Researcher: The target is a PABS domain-containing protein from an arthropod: MARGKEDYKDKEIVILGGGDGALLYELLKENPKNVIMLEIDDVVMKACGKYMRSICGDVLDKKSGPNYQIIVEDCMKSMQTFIKEGRKFDYVFGDLTDIPITATPTGELWDFFLNMLQLSFKILKPNGKFMTHGNGTSSVEALKMYESQLMKLEPPVTINKSTAFVPSFYEDWVFYQISFAQKA

The starting design is a 72-residue minibinder: GDRARYRRIRRRLVAARARTSSRSERRFLNILLRHLGDVMFDPASRPHAPAFFAEVEPMLPRLNGRFLAEFR

In silico complex, binder last:
């Protein structure tokens, strides 16, 4: 998710979730200016920090370091605070992998995704990007529904897609890089 | 070898996930399953497999629905 064509050096980054510390650990290797990780489940973070050091190193041992901070909080609440403070970021990563994406988005789950996306775009700089995984490439209807909702966002967005094999699912997965639409 | 360890570990993690009613435990087990796949099948992660197995195998007998209680 973090690797590829992006340059994270000296950038301001928010991670929505990411409680196993893997994304934080990898991003810190790129010398960002600041990374804020918003994770509601402190139990998961403590367990991963203790048992999975080969994956996250020591980044979960404390709630902060020289260029990062971990806030144990509902990320929706944290983003509302950032909006009120007028804070903007270069990247927002959606790393809430324990929430399933359905082919027919209805009810509270879909409202959650839409609200998360809308808040994320309010804390992105004009040239910033929202980075997230989508679904397996075989989940065609779920991917089409998600992309159709993205195309309805205001202000308009540009969707960039990439694919990569995800061993835990034995399937290629779609990953999204979403930015504000540029004027012609 | 490593394939036999992978299959044994995966089977135990899947079984524990199916039994748990804890959202945190389910999430932790999903995380373990994801990284288990990575260390086996992603060449960049493969060198970390020995350390990962050494971390995970001792916890397998303790996956009884109360494994994460110490972190609450």
């Amino acid at each position: 998710m973090a690797r590829g064509k992006e340059d994270y050096k000296d950038k301001e980054i928010v991670i929505l979730g990411g409680g196993d510390g893997a994304l934080l650990y990898e991003l810190l290797k790129e010398n960002p200016k600041n990374v804020i990780m918003l994770e509601i489940d402190d139990v998961v973070m403590k367990a991963c920090g203790k048992y999975m050091r080969s994956i996250c190193g020591d980044v979960l041992d404390k709630k902060s370091g020289p260029n990062y901070q971990i806030i144990v909080e509902d990320c929706m609440k944290s983003m509302q605070t950032f909006i009120k403070e007028g804070r903007k970021f270069d990247y927002v990563f959606g790393d809430l992998t324990d929430i399933p994406i359905t082919a027919t988005p209805t009810g509270e789950l879909w409202d959650f995704f839409l609200n998360m996306l809308q808040l994320s775009f309010k804390i992105l700089k004009p040239n910033g990007k929202f980075m997230t995984h989508g679904n397996g490439t075989s989940s065609v209807e779920a991917l089409k529904m998600y992309e159709s909702q993205l195309m309805k966002l205001e202000p308009p967005v540009t969707i960039n897609k990439s694919t990569a094999f995800v061993p835990s699912f034995y399937e290629d997965w779609v990953f999204y890089q979403i930015s504000f639409a540029q004027k012609a | 070898g490593d394939r036999a360890r992978y299959r044994r570990i995966r089977r135990r993690l899947v079984a524990a996930r199916a039994r748990t009613s804890s959202r945190s435990e389910r999430r932790f087990l999903n995380i373990l399953l994801r990284h288990l796949g990575d260390v086996m099948f992603d060449p960049a992660s493969r060198p970390h497999a020995p350390a990962f197995f050494a971390e995970v195998e001792p916890m397998l007998p303790r996956l009884n629905g109360r494994f994460l209680a110490e972190f609450r």

Where do they meet?

Modeller: The binder's second helix lies across target D20, C48 and M52, between the acidic E39, D41 and D98 on one side and P167 on the other. Its third helix and tail cover the target's helical stretch from V43 to I55. All structures and effects here are computed, not measured, with each effect drawn from a predicted interface.

Researcher: Is D to L at binder position 38 predicted to impair binding?

Modeller: No, predicted binding improves, and this becomes the incumbent. In the second helix, D38 only grazes target P167, whereas leucine rests against it. A nonpolar neighbour probably suits the proline ring better than a carboxylate does.

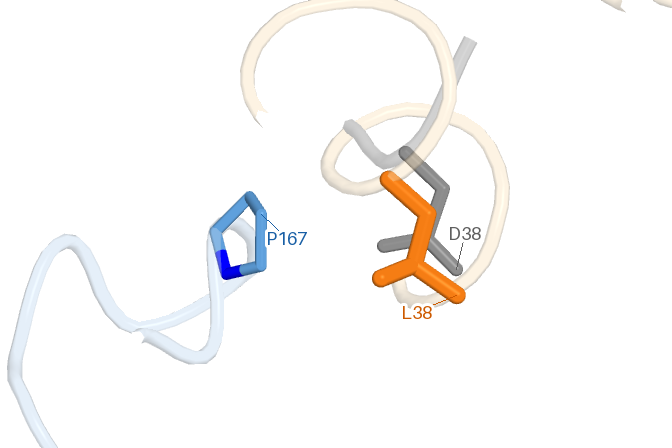
D to L at position 38 beside target P167, with the old side chain gray, the new one orange and target residues blue. Dashes in these pictures mark polar contacts in a single prediction; a bond that most other predictions lack is treated as absent in the text.

Researcher: How does S to Y at position 45 look for binding?

Modeller: Unremarkable, with predicted binding unchanged. The loop serine has no lasting contact, and tyrosine merely brushes target R3. The incumbent stays.

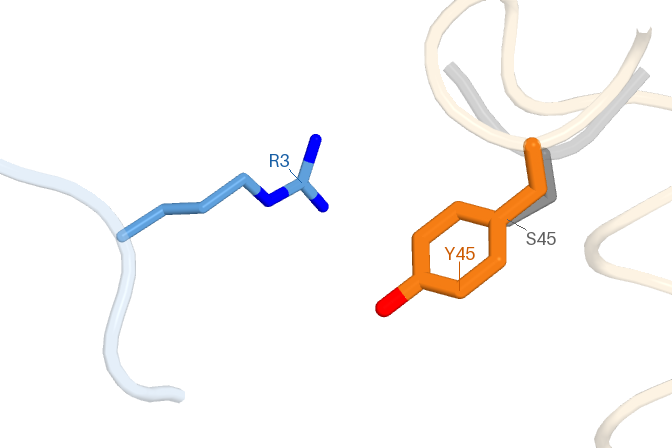
S to Y at position 45, with target R3.

Researcher: What is the expected affinity change for I to L at 31, E to H at 55 and V to I at 56 together?

Modeller: A predicted decrease, so they are dropped. In the third helix, binder E55 hydrogen-bonds to target S54 and the backbone of R53 and S54; histidine keeps none of that bonding. Binder residue 31 trades target C48 for T97, and residue 56 leaves target M52. The lost bonds are a plausible cause, but no mutation is isolated.

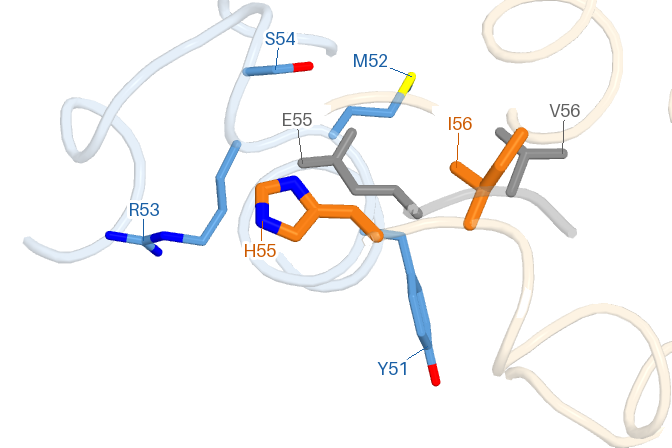
E to H at position 55 and V to I at 56, with target Y51, M52, R53 and S54.

Researcher: Is it true that H to Y at 35, S to Y at 45 and V to I at 56 would leave binding unaffected?

Modeller: No, predicted binding rises, giving a new incumbent. Binder Y35 keeps histidine's hydrogen bond to target D20 and contact with I55, while adding packing against D20, A22 and M52. Binder Y45 now reaches target I55, and binder I56 only skims Y51. Fuller coverage of this largely nonpolar patch may explain the gain, though the credit belongs to the combination.

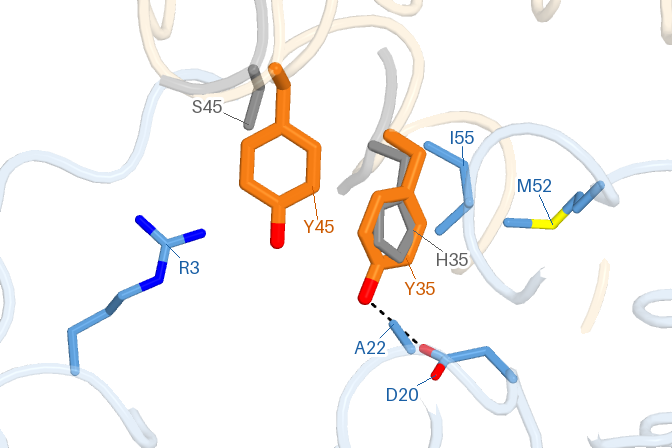
H to Y at position 35 and S to Y at 45, with target R3, D20, A22, M52 and I55.

Researcher: Is the design with A to R at 49, P to A at 58 and M to A at 59 worse at binding than the incumbent?

Modeller: No, it is predicted to be equivalent, and the incumbent stays. In the third helix, position 49 remains off the interface and A58 just grazes target Y51. Binder A59 still meets Y51, suggesting that methionine's length is dispensable.

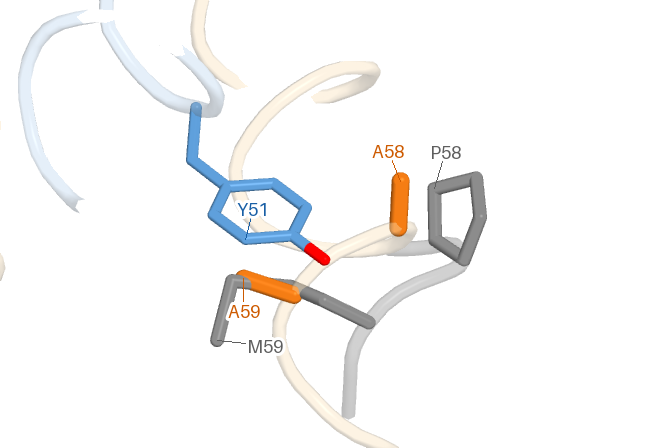
M to A at position 59 and P to A at 58, with target Y51.

Researcher: Does Y to K at position 35 impair binding?

Modeller: Yes, predicted binding is severely impaired, and tyrosine stays. Lysine forms a salt bridge with target D20 and still touches M52 and I55, but loses A22. I infer that a broad ring fills this spot better than a flexible chain, whose charge may be costly beside nonpolar residues.

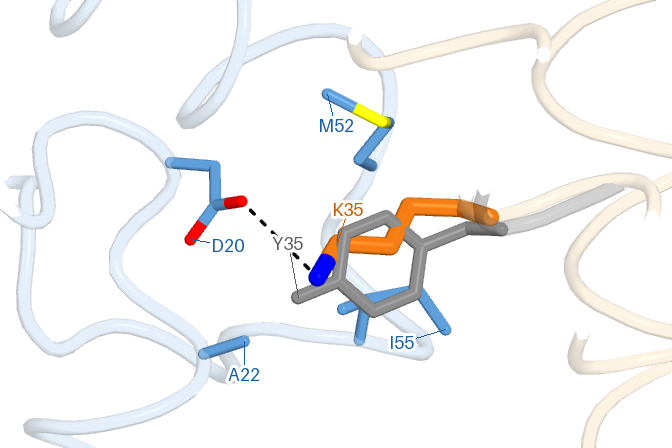
Y to K at position 35, with target D20, A22, M52 and I55.

Researcher: How does H to K at position 48 look?

Modeller: Neutral in the prediction, so histidine stays. Either side chain can donate a hydrogen bond from the binder's third helix to the backbone of target S54, and both do.

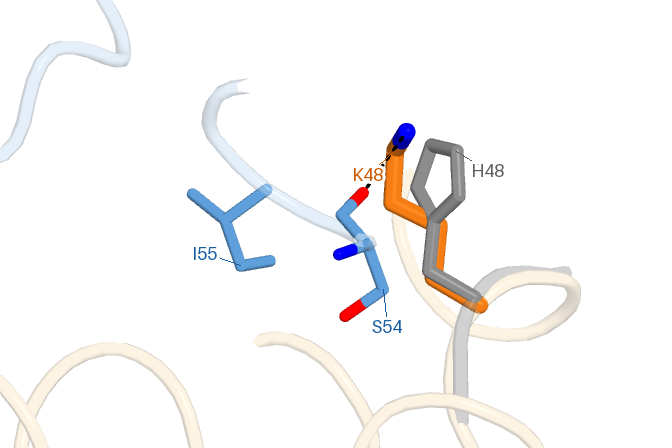
H to K at position 48, with target S54 and I55.

Researcher: What affinity change is expected from P to A at position 58 alone?

Modeller: None to speak of in the model. Alanine generally suits a helix better than proline, but neither holds a contact with the target here. It is not kept.

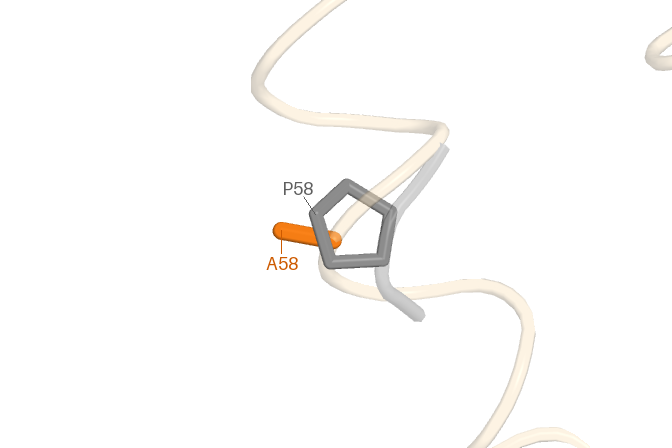
P to A at position 58, with no target residue near enough to draw.

Researcher: Would F to E at position 41 leave binding unaffected?

Modeller: Yes, predicted binding is essentially unaffected. Binder F41, in the second helix, leans against target P167, while glutamate finds no stable partner. That contact seems expendable, though the incumbent is retained.

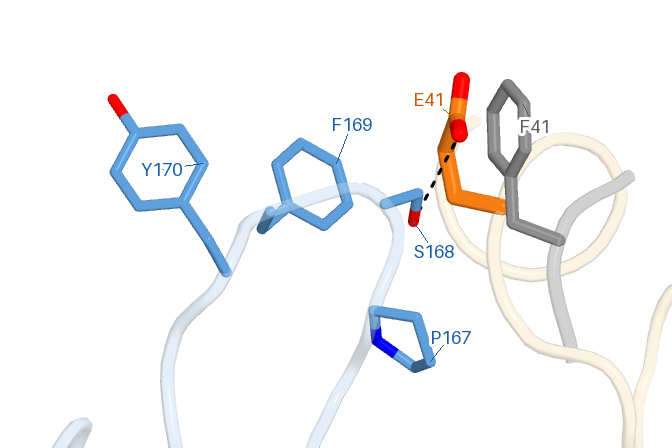
F to E at position 41, with target P167, S168, F169 and Y170.

Researcher: Do F to Y at 41, R to I at 62 and F to I at 71 make a worse binder than the incumbent?

Modeller: No, an equivalent one by prediction, and they are not adopted. Binder Y41 keeps target P167. Binder I62 replaces a hydrogen bond to Y51 with packing and removes a positive charge near target K50. In the tail, I71 retains target V43, K46, A47 and Y51, but loses K50 and a backbone hydrogen bond to K46. Gains and losses may cancel.

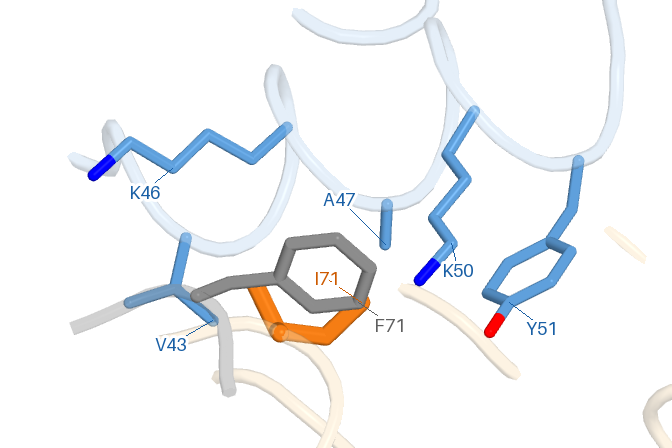
F to I at position 71, with target V43, K46, A47, K50 and Y51.

Researcher: Does R to Q at position 72 impair binding?

Modeller: No; predicted binding is left intact. The terminal arginine has no settled contact, and glutamine reaches target V43 without evident benefit. The incumbent stands.

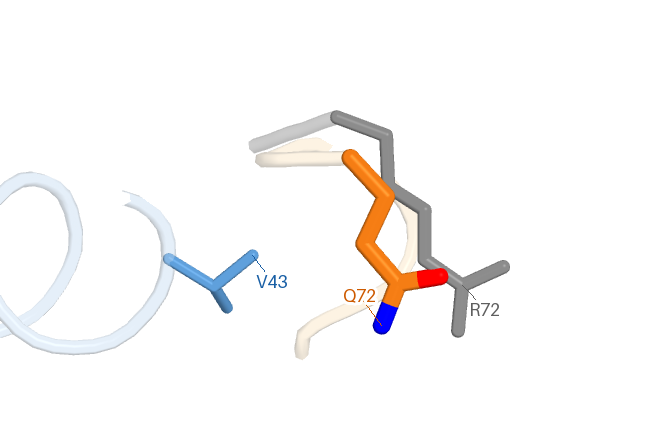
R to Q at position 72, with target V43.

Researcher: How does F to V at position 28 look for binding?

Modeller: Unchanged, as modelled, so the incumbent stays. Binder F28 lies against target A47, C48 and Y51; the smaller valine meets V44 and A47, still a nonpolar match. Binder Y35 also loses its hydrogen bond to target D20, which suggests that bond is not essential.

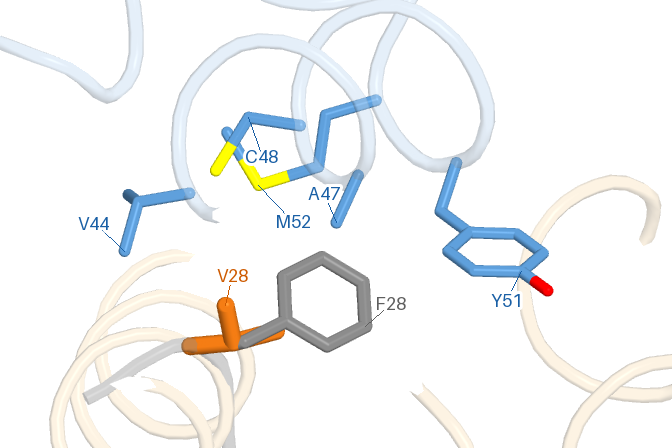
F to V at position 28, with target V44, A47, C48, Y51 and M52.

Researcher: What is the expected affinity change for A to Y at 44, E to D at 55 and L to Y at 68?

Modeller: A predicted decrease, and they are discarded. Binder Y44, in a loop, gains hydrogen bonds to target E26 and K29, while Y68 in the tail has less contact with V43 than leucine does. Binder D55 keeps the charge but loses the bonds to target R53 and S54, probably because it is shorter. That may outweigh the gains, although the mutations are not separated.

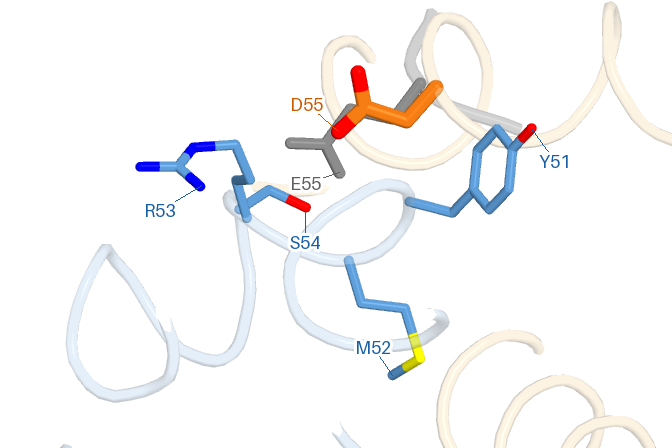
E to D at position 55, with target Y51, M52, R53 and S54.

Researcher: Is it true that L to F at position 32 would leave binding unaffected?

Modeller: No, predicted binding drops, so leucine stays. Both residues meet target M52 from the second helix. Binder F41 loses target P167, but that loss is tolerated in another design, so the contacts do not explain this result. The ring may simply fit less well.

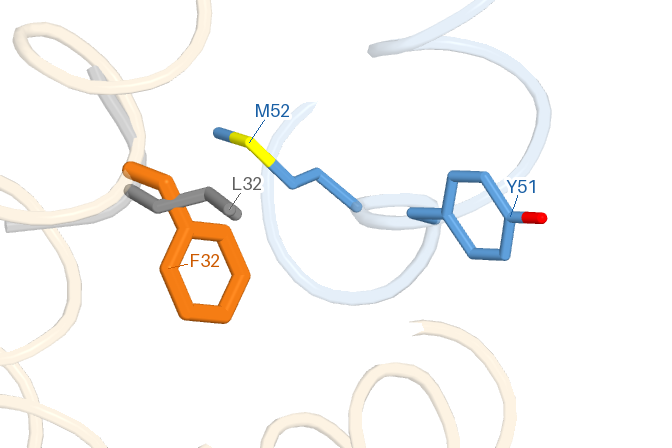
L to F at position 32, with target Y51 and M52.

Researcher: Is the design with R to M at 27, I to L at 31 and L to G at 38 worse than the incumbent?

Modeller: No, its predicted binding is equivalent, and the incumbent remains. Binder M27 gives up the salt bridge to target E39 but still touches D98. Binder L31 exchanges target C48 and M52 for T97, and G38 leaves P167. This hints that the earlier gain at 38 owes something to removing aspartate, rather than only to adding leucine.

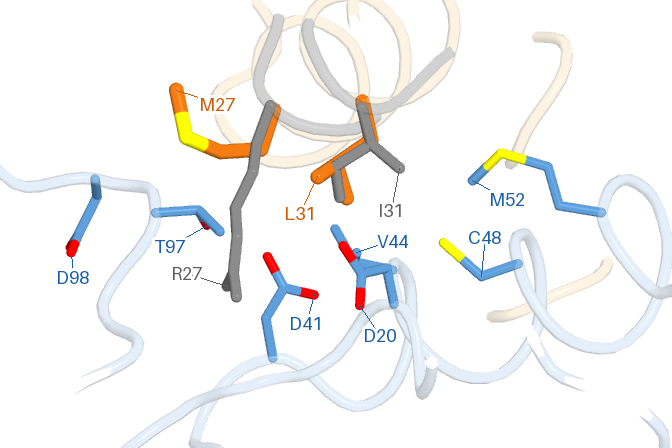
R to M at position 27 and I to L at 31, with target D20, C48, M52, T97 and D98.

Researcher: Do L to A at 32, E to I at 55 and M to F at 59 impair binding?

Modeller: Yes, predicted binding falls sharply, and none is kept. Binder A32 hardly reaches target M52. Isoleucine at 55 cannot form glutamate's hydrogen bonds and contacts only Y51, which binder F59 also meets. Binder H48 loses target S54, and binder F52 loses target I55. Weakening both nonpolar and polar contacts probably accounts for the large drop, though the individual shares are unknown.

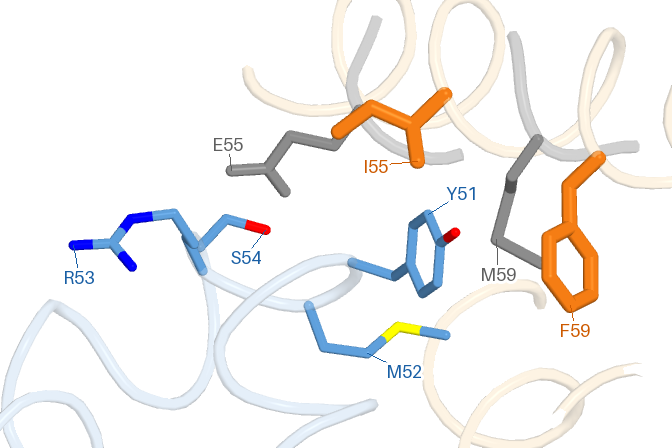
E to I at position 55 and M to F at 59, with target Y51, M52, R53 and S54.

Researcher: How do G to A at 37, F to V at 52 and F to L at 67 look?

Modeller: Poor; predicted binding deteriorates, so the incumbent stays. Binder A37 gains contact with target P167 and S168. However, valine at 52 only grazes target M52 and I55, which the ring covers, and binder L67 lets go of Y51. Thinner nonpolar coverage is a likely cause, without singling out either replacement.

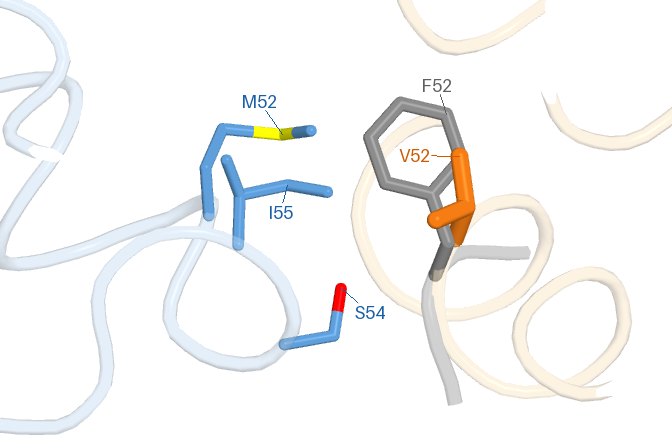
F to V at position 52, with target M52, S54 and I55.

Researcher: What is the expected affinity change for R to H at 34, Y to M at 35 and M to Y at 59?

Modeller: A predicted decrease, so these are dropped. Binder H34 gains a hydrogen bond to target S168, and Y59 keeps contact with Y51. Binder M35 retains target M52 and I55 but loses D20 and A22. This fits a preference for a ring at 35, although the other mutations could contribute.

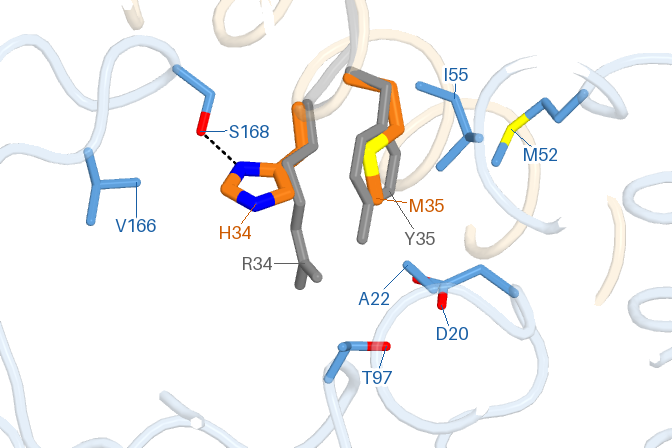
Y to M at position 35 and R to H at 34, with target D20, A22, M52, I55 and S168.

Researcher: Which design is best overall?

Modeller: The one carrying D to L at 38, H to Y at 35, S to Y at 45 and V to I at 56. Its modelled interface is confident, and its predicted binding is better than the starting design's.

Its sequence is: GDRARYRRIRRRLVAARARTSSRSERRFLNILLRYLGLVMFDPAYRPHAPAFFAEIEPMLPRLNGRFLAEFR

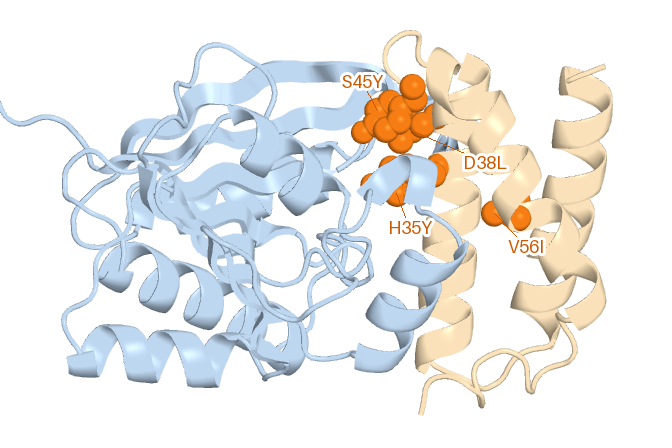
The final complex, with the target pale blue, the binder pale orange and side chains that differ from the start as orange spheres.

Researcher: What does this target want from a binder?

Modeller: The predictions favor nonpolar coverage of target M52 and I55, with hydrogen bonds alongside. On the binder, that means tyrosine at 35, spanning target D20 to I55, leucine at 32 and probably phenylalanine at 52. They also favor glutamate at 55, long enough to bond with target R53 and S54. Every design replacing it fares worse, though each carries other mutations. Near target P167, leucine at 38 is preferred to aspartate.

Binder positions 28, 59 and 71 meet the target helix around A47 and Y51 but accept smaller nonpolar side chains, while 41, 48, 58 and 72 tolerate the replacements tried. The predictions argue against lysine at 35, phenylalanine at 32, and trading contacts around target M52 for new ones at the rim.